Researcher: The site on the chemotaxis protein CheX poses a problem of mixed chemistry: its helices and loops set leucines and an isoleucine among amides and charged groups, and a nanobody must accommodate both kinds of surface.

The target sequence is: MTNASPIEAEYLDSIVSTVWESLFGEPTVATPASPAPPDSVRAQVDIRGSWSGSVVVSCTRDVASGLTRDLLALPPDLPPAPDEVRDALGEIANIVAGNVKSLLPDHATLGLPEVHQDGSAEPSGPDTVAATYLATAGNLRVAVTTLEDPR

The starting nanobody is: QVQLQESGGGLVQAGGSLRLSCAASGRLFSKMNVGWFRQAPGKEREFVTAISGKGDTTNYADSVKGRFTISRDNAKNTAYLQMNSLKPEDTAVYYCAGLFGIFGISEHDYDYWGQGTQVTVSS

Here is the predicted structure of the unmutated complex.
Amino acid sequence: MTNASPIEAEYLDSIVSTVWESLFGEPTVATPASPAPPDSVRAQVDIRGSWSGSVVVSCTRDVASGLTRDLLALPPDLPPAPDEVRDALGEIANIVAGNVKSLLPDHATLGLPEVHQDGSAEPSGPDTVAATYLATAGNLRVAVTTLEDPR
Amino acid sequence: QVQLQESGGGLVQAGGSLRLSCAASGRLFSKMNVGWFRQAPGKEREFVTAISGKGDTTNYADSVKGRFTISRDNAKNTAYLQMNSLKPEDTAVYYCAGLFGIFGISEHDYDYWGQGTQVTVSS
């Protein structure tokens, strides 16, 4: 079964901008995708339906901590707990994935967020649409990859 | 993750009023767009109304405009649906639903759902 990507870069930029305005009250600036740095944290949410794919949000540990503090309104001078970072980044990925899902013509479902802080590789392939977004907390990479071999 | 629970359903005579509540867990409620959907027996679930996270944007289905009012109290993590001038055709299970980012009116757009509360309007 062949899946075609439902999304082009301008749609991804619009989704991320909408989500950031909703969650953080701020704009983002889209730039060409940059490789994730070695200390990156990533959150992945799979979408399953007539199209299947993955949404991945990646950023440095420091950016992830900043996003977590902002989302949960935590004190600015205390590091968030590791499980708070996992939950916040997972929720951000889930929200971005939900907005991607809303562009699909048919019903689709979201998998549970998986958060990796160990440097493991993200899904990739020729049908990946990705960009790096500049935000107050720092840079984050968002990628949408079509899964051609459903598991 | 945000969890939603409806309350306030019941039996009411035509022309009467009810107020439904949607209580949310967690710290993200003020960022979440809230929608109300309803499903009558034998029918598909349909959009009723929605309110943005800040409460500054609302949308109403034509069938409920002027009779229903959506509101929210972010300090209490709760959204409300005030239903006035109720009609027998308003009889349904009413669902509270949540969505971040886009402000949608399709049930497909909503990722968080309550269990539903029954509203029955007798003639």

Modeller: Every structure and binding outcome here is a computational prediction, and none comes from an assay. Numbering runs sequentially along each chain, without an antibody scheme.

The binder starts with Arg27, Leu28 and Lys31 of CDR1 against target Leu72, Leu71 and Leu23, respectively. In CDR3, Phe100 rests on target Leu23 and Ile95, while other residues reach polar groups, including target Glu91, Asn99 and Lys101.

Researcher: What does D111L do in CDR3?

Modeller: It is predicted to be harmful. Binder Asp111 forms a salt bridge with target Lys101, whereas leucine lies against target Ile95 and Gly98. The nonpolar contact apparently fails to repay the lost charge pair, so the starting design remains the incumbent.

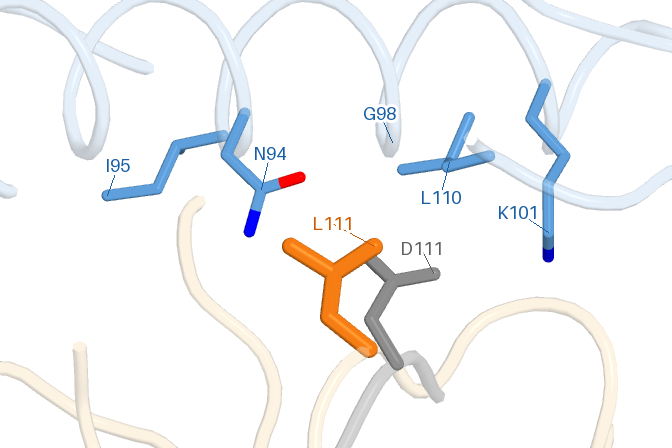
D111L is shown near target Ile95, Gly98 and Lys101, with the old side chain gray, the new one orange and target residues blue. Each close-up shows one of several predicted models, with close polar atoms joined by dashes; the discussion ignores those that don't recur across predictions.

Researcher: And F100V together with D111L?

Modeller: That mutant comes out ahead in the prediction and becomes the incumbent. Val100 keeps phenylalanine's contacts with target Leu23 and Ile95, and its backbone hydrogen bond to target Asn99. Leu111 trades the salt bridge for packing against target Asn94 and Ile95, while binder Tyr112 loses its bond to Asn94. Since D111L alone is disfavored, valine makes the difference in this background, perhaps by letting the loop settle more comfortably.

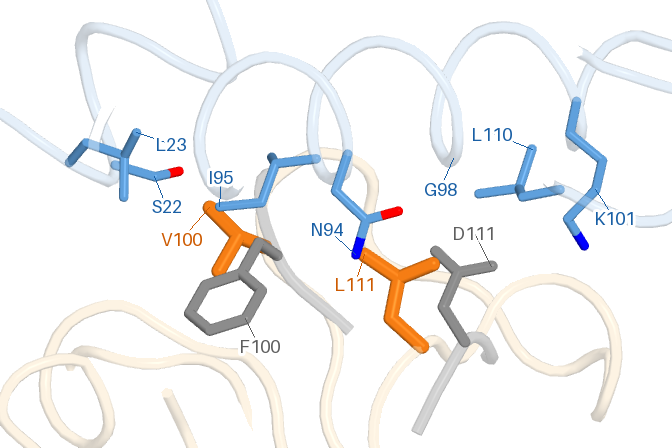
F100V and D111L are shown with target Leu23, Asn94, Ile95 and Lys101.

Researcher: How does V100Y fare?

Modeller: Predicted binding is far weaker. Valine's fit against target Leu23 and Ile95 gives way to a complex that cannot be placed reliably. Phenylalanine is accommodated in the starting design, so the ring alone is an incomplete explanation; tyrosine's hydroxyl may suit this nonpolar patch poorly.

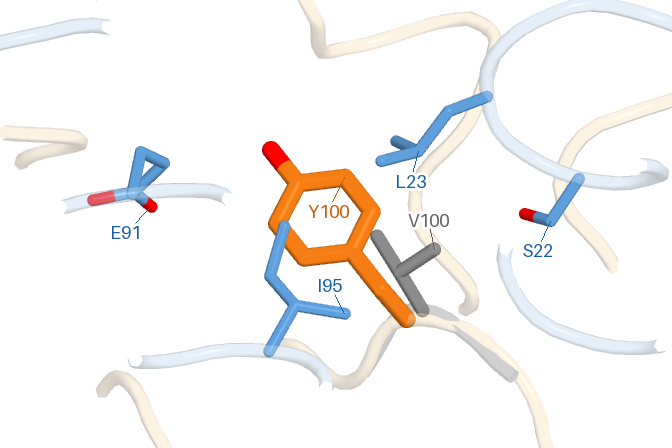
V100Y is shown with target Ser22, Leu23, Glu91 and Ile95.

Researcher: What about L28G with V100D?

Modeller: The pair is strongly disfavored by the calculation, and no dependable arrangement emerges. Glycine removes the side chain that meets target Leu71 and Glu91, while aspartate brings a charge toward target Leu23 and Ile95. Either could be costly, and this mutant cannot separate them.

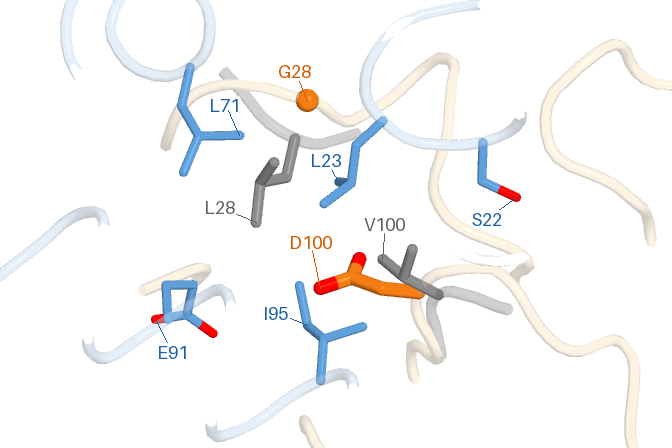
L28G and V100D are overlaid on the earlier design's pose, near target Leu23, Leu71, Glu91 and Ile95.

Researcher: What happens with L28A alone?

Modeller: The modelled interface deteriorates sharply, leaving the binder's position uncertain. Alanine's methyl group probably cannot span the distance that leucine covers to target Leu71 and Glu91.

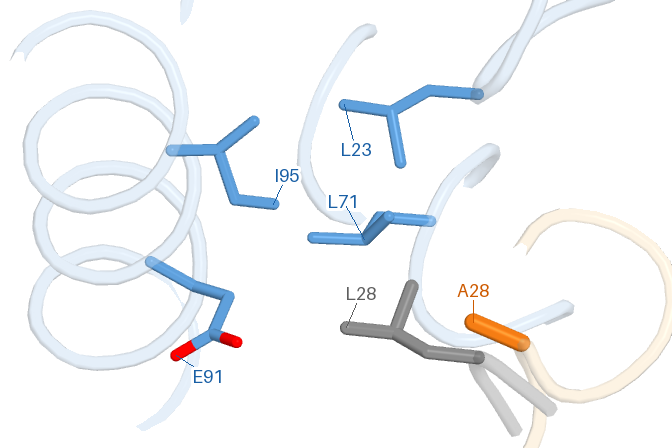
L28A is shown with target Leu23, Leu71, Glu91 and Ile95.

Researcher: And L28V?

Modeller: It comes out behind in the prediction, though less severely than alanine. Valine still touches target Leu71 but no longer reaches Glu91. This suggests that the position needs length as well as hydrophobic character, and Leu28 stays.

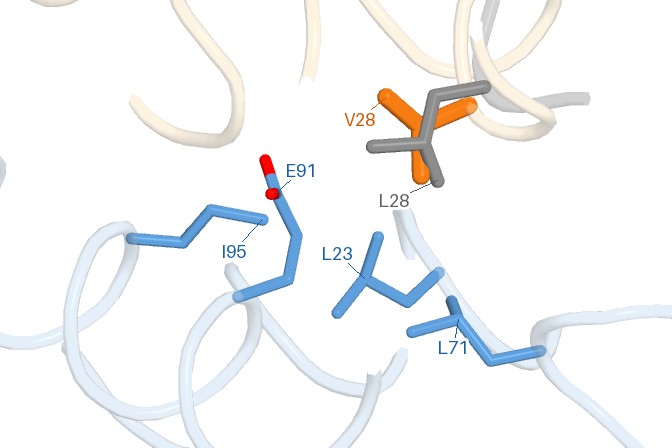
L28V is drawn beside target Leu71 and Glu91.

Researcher: What does G101P do in CDR3?

Modeller: It is predicted to be very harmful. Binder Gly101 only grazes target Thr18, Val19, Ser22 and Asn99, yet the proline mutant has no trustworthy placement. Proline restricts the backbone and removes its amide hydrogen, which may disturb a stretch where both neighbours bond to Asn99 through their backbones.

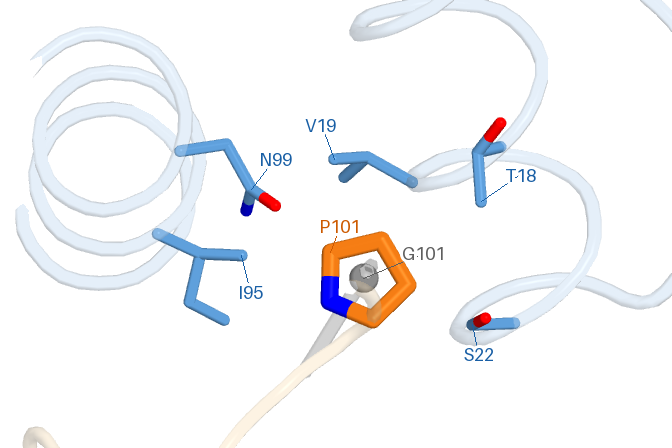
G101P is shown with target Thr18, Val19, Ser22 and Asn99.

Researcher: How about R27Y with H108L?

Modeller: Predicted binding is about the same, so the incumbent stays. Tyr27 gives up arginine's hydrogen bond to the target Leu72 backbone and its contact with Ala73, lying against Leu71 and Leu72 instead. Binder Leu28 loses its own contact with Leu71. Leu108 keeps the backbone bond to target Lys101 and still touches target His107, without histidine's hydrogen bond to it. Gains and losses may cancel.

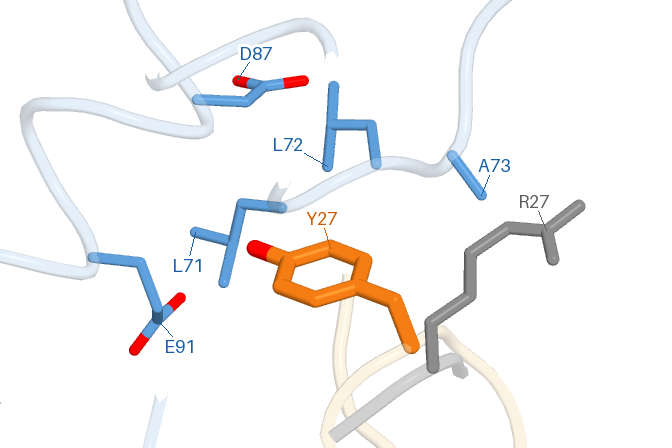
R27Y is shown with target Leu71, Leu72 and Ala73.

Researcher: And S52N with H108N?

Modeller: The modelled interface improves, and both substitutions carry forward. Position 52, in CDR2, has no lasting target contact before or after. Asn108 gives up histidine's contacts with target His107, keeps the backbone bond to target Lys101 and adds a side-chain hydrogen bond to that lysine. A compact amide able to donate and accept bonds plausibly suits this polar edge, although S52N could contribute indirectly.

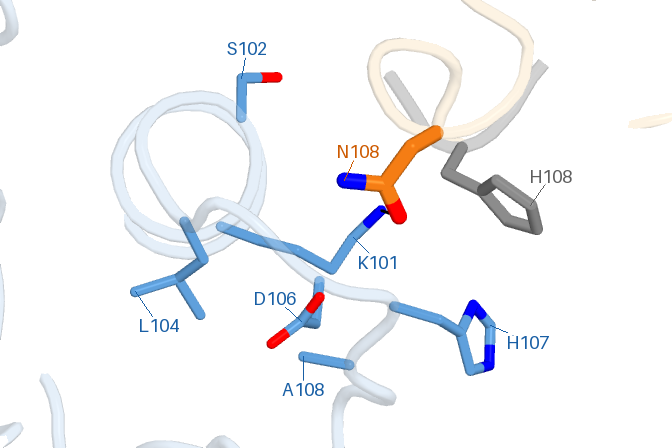
H108N is shown with target Lys101, Asp106 and His107.

Researcher: What does R27H change?

Modeller: It is predicted to be harmless, with no gain, and is not kept. In this incumbent, Arg27 simply leans on target Leu72, and histidine does likewise. That contact seems not to require arginine.

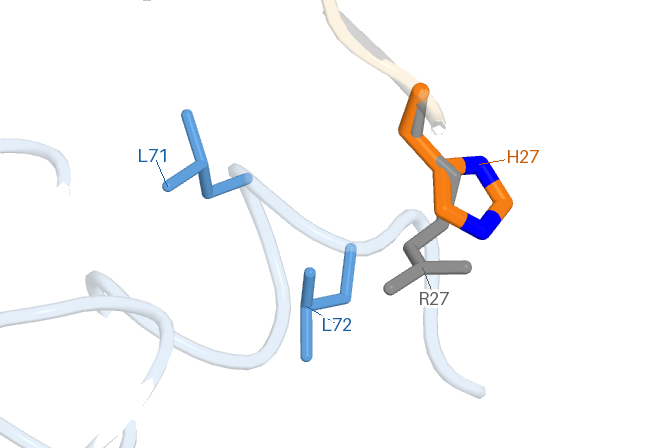
R27H is drawn beside target Leu71 and Leu72.

Researcher: What about L99A in CDR3?

Modeller: It is favored by the calculation and joins the incumbent. Neither leucine nor alanine touches the target consistently here. Elsewhere, binder Asp109 switches from hydrogen bonding with target Ser102 to resting against it. These contacts do not explain the gain; an effect on loop shape is possible.

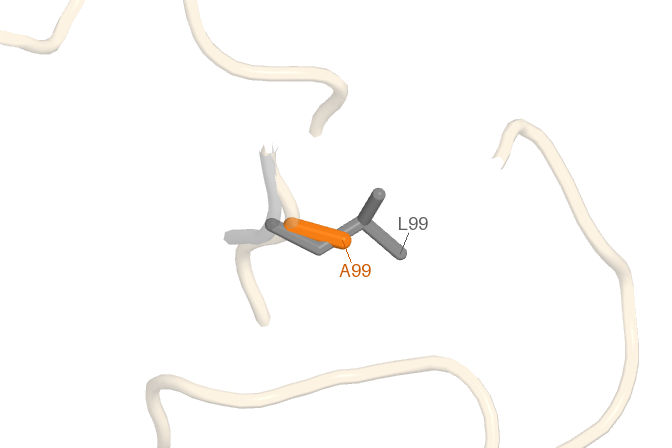
L99A is shown with no target residue close enough to draw.

Researcher: How does Y112H fare?

Modeller: Predicted binding is weaker. Binder Tyr112 both lies against target Glu91 and hydrogen bonds to it, whereas histidine only brushes Glu91 and Asn94. Binder Leu111 gains contact with target Leu110, and binder Asp109 loses target Ser102. The shorter ring probably cannot deliver a donor where tyrosine's hydroxyl sits.

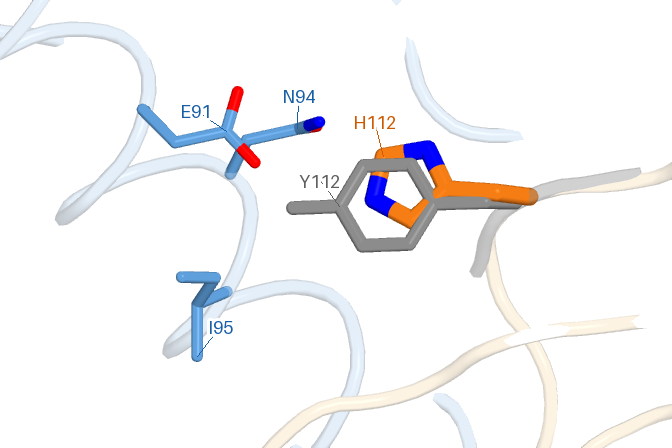
Y112H is shown with target Glu91, Asn94 and Ile95.

Researcher: And V100W with N108Q?

Modeller: This mutant comes out far behind in the prediction, without a credible docked structure. Tryptophan may crowd target Leu23 and Ile95, where valine fits. Glutamine lengthens an amide that, in the incumbent, bonds to target Lys101 and the backbones of Lys101 and Asp106. The cost cannot be assigned to either alone.

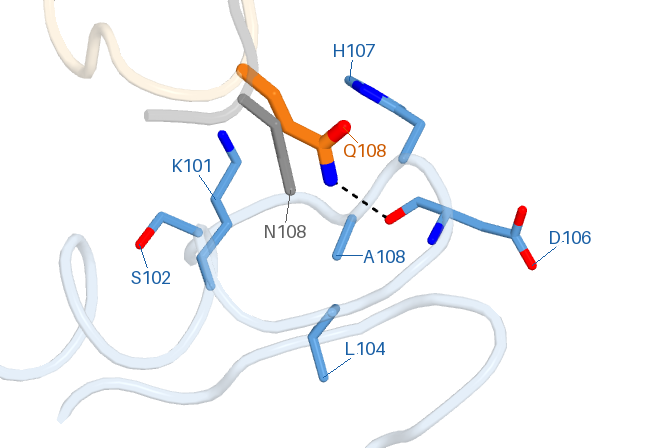
N108Q is shown with target Lys101, Asp106 and His107.

Researcher: What follows from V100R with I102Y?

Modeller: The modelled interface deteriorates greatly, and the new contacts cannot be read with confidence. Arginine brings a long, charged chain to valine's nonpolar patch. Tyrosine enlarges binder Ile102, which sits against target Ser102 and bonds through its backbone to target Asn99. Either might disrupt the loop's fit.

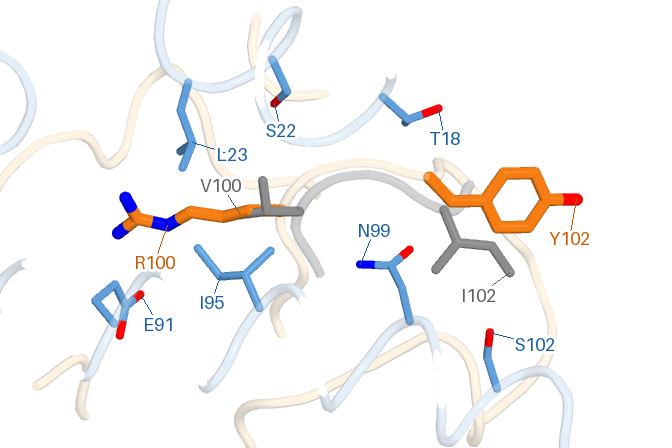
V100R and I102Y are shown with target Leu23, Ile95, Asn99 and Ser102.

Researcher: What does Y110F do in CDR3?

Modeller: It comes out level in the prediction, so Tyr110 stays. Tyrosine scarcely meets target Lys101; phenylalanine makes a backbone hydrogen bond to it, while binder Asp109 loses contact with target Ser102. The hydroxyl appears dispensable.

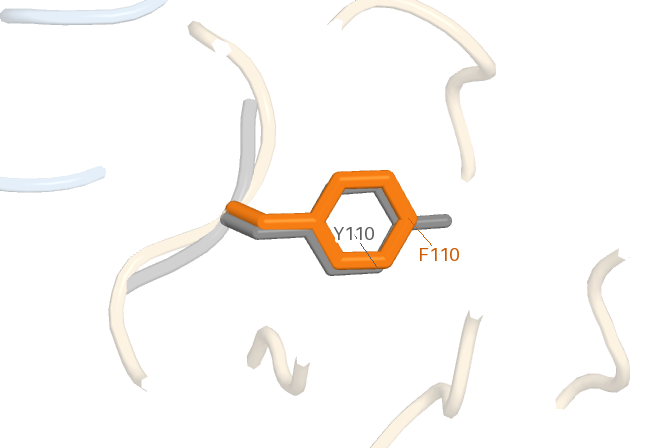
Y110F is shown without target residues, none being near enough to draw.

Researcher: How about V100I with N108P?

Modeller: The pair is predicted to be harmless but no better, leaving the incumbent unchanged. Isoleucine reproduces valine's contacts with target Leu23, Ile95 and Asn99. Proline retains the backbone bond to target Lys101 but drops asparagine's side-chain bonds, and binder Asp109 again loses target Ser102. Those interactions may matter little, or isoleucine may offset their loss.

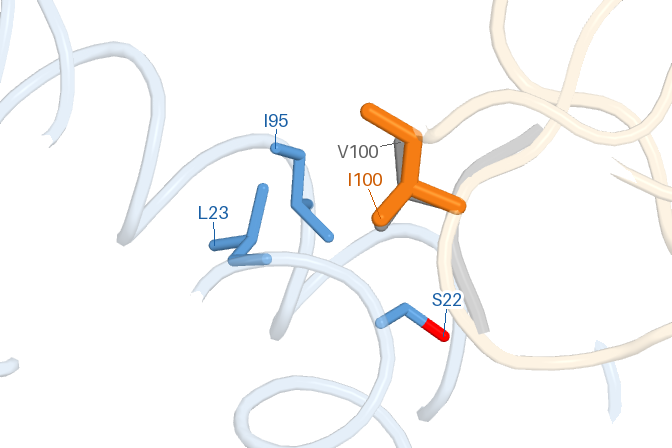
V100I is shown with target Ser22, Leu23 and Ile95.

Researcher: And V100I with Y112R?

Modeller: That pair is disfavored by the calculation. Ile100 again keeps valine's contacts, while Arg112 replaces tyrosine's packing and hydrogen bond at target Glu91 with a salt bridge. Binder Leu111 exchanges target Ile95 for Leu110, and binder Asp109 loses target Ser102. Arginine is the likelier cause, since the previous mutant tolerates isoleucine. An exposed charge pair may be worth less than a well-seated ring.

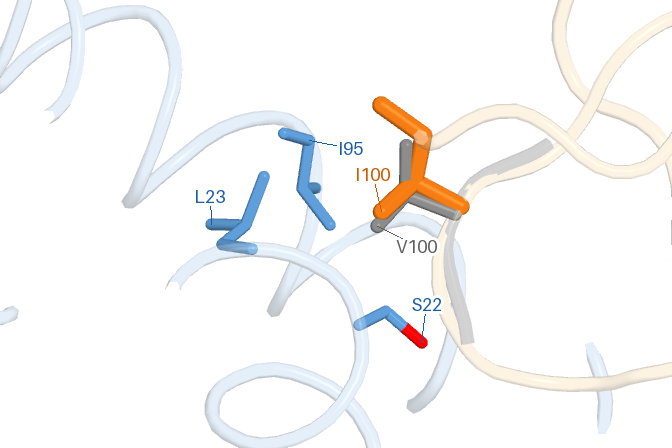
V100I is drawn beside target Ser22, Leu23 and Ile95.

Researcher: Which design is best overall?

Modeller: The one carrying S52N, L99A, F100V, H108N and D111L. Its predicted binding is far stronger than the starting design's, and its interface is modelled with confidence.

Its sequence is: QVQLQESGGGLVQAGGSLRLSCAASGRLFSKMNVGWFRQAPGKEREFVTAINGKGDTTNYADSVKGRFTISRDNAKNTAYLQMNSLKPEDTAVYYCAGAVGIFGISENDYLYWGQGTQVTVSS

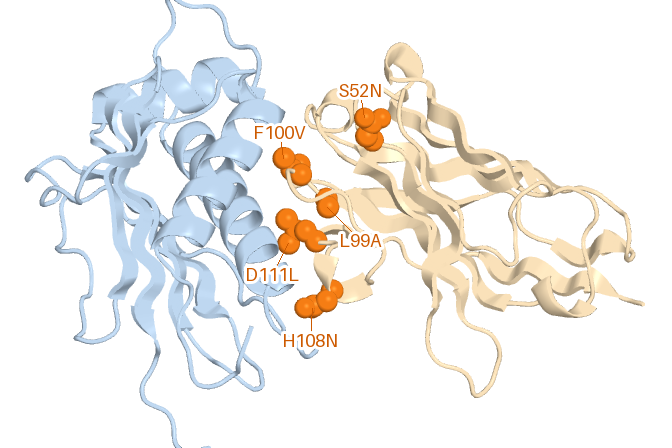
The whole final complex shows the target in pale blue and the binder in pale orange, with side chains that differ from the start as orange spheres.

Researcher: What does this target want from a binder?

Modeller: The predictions favor closely fitted aliphatic side chains: leucine at binder position 28 against target Leu71 and Glu91, and valine, or perhaps isoleucine, at 100 against target Leu23 and Ile95. They favor keeping binder Gly101, between the backbone bonds to target Asn99, and binder Tyr112 against Glu91.

Within the binder, Leu111 comes out ahead alongside Val100, Asn108 alongside Asn52, and Ala99 without direct contact. Positions 27, 108 and 110 tolerate some variety. The calculations disfavor shortening Leu28, proline at 101, and the mutants with histidine or arginine at 112, or with tyrosine, tryptophan or a charge at 100.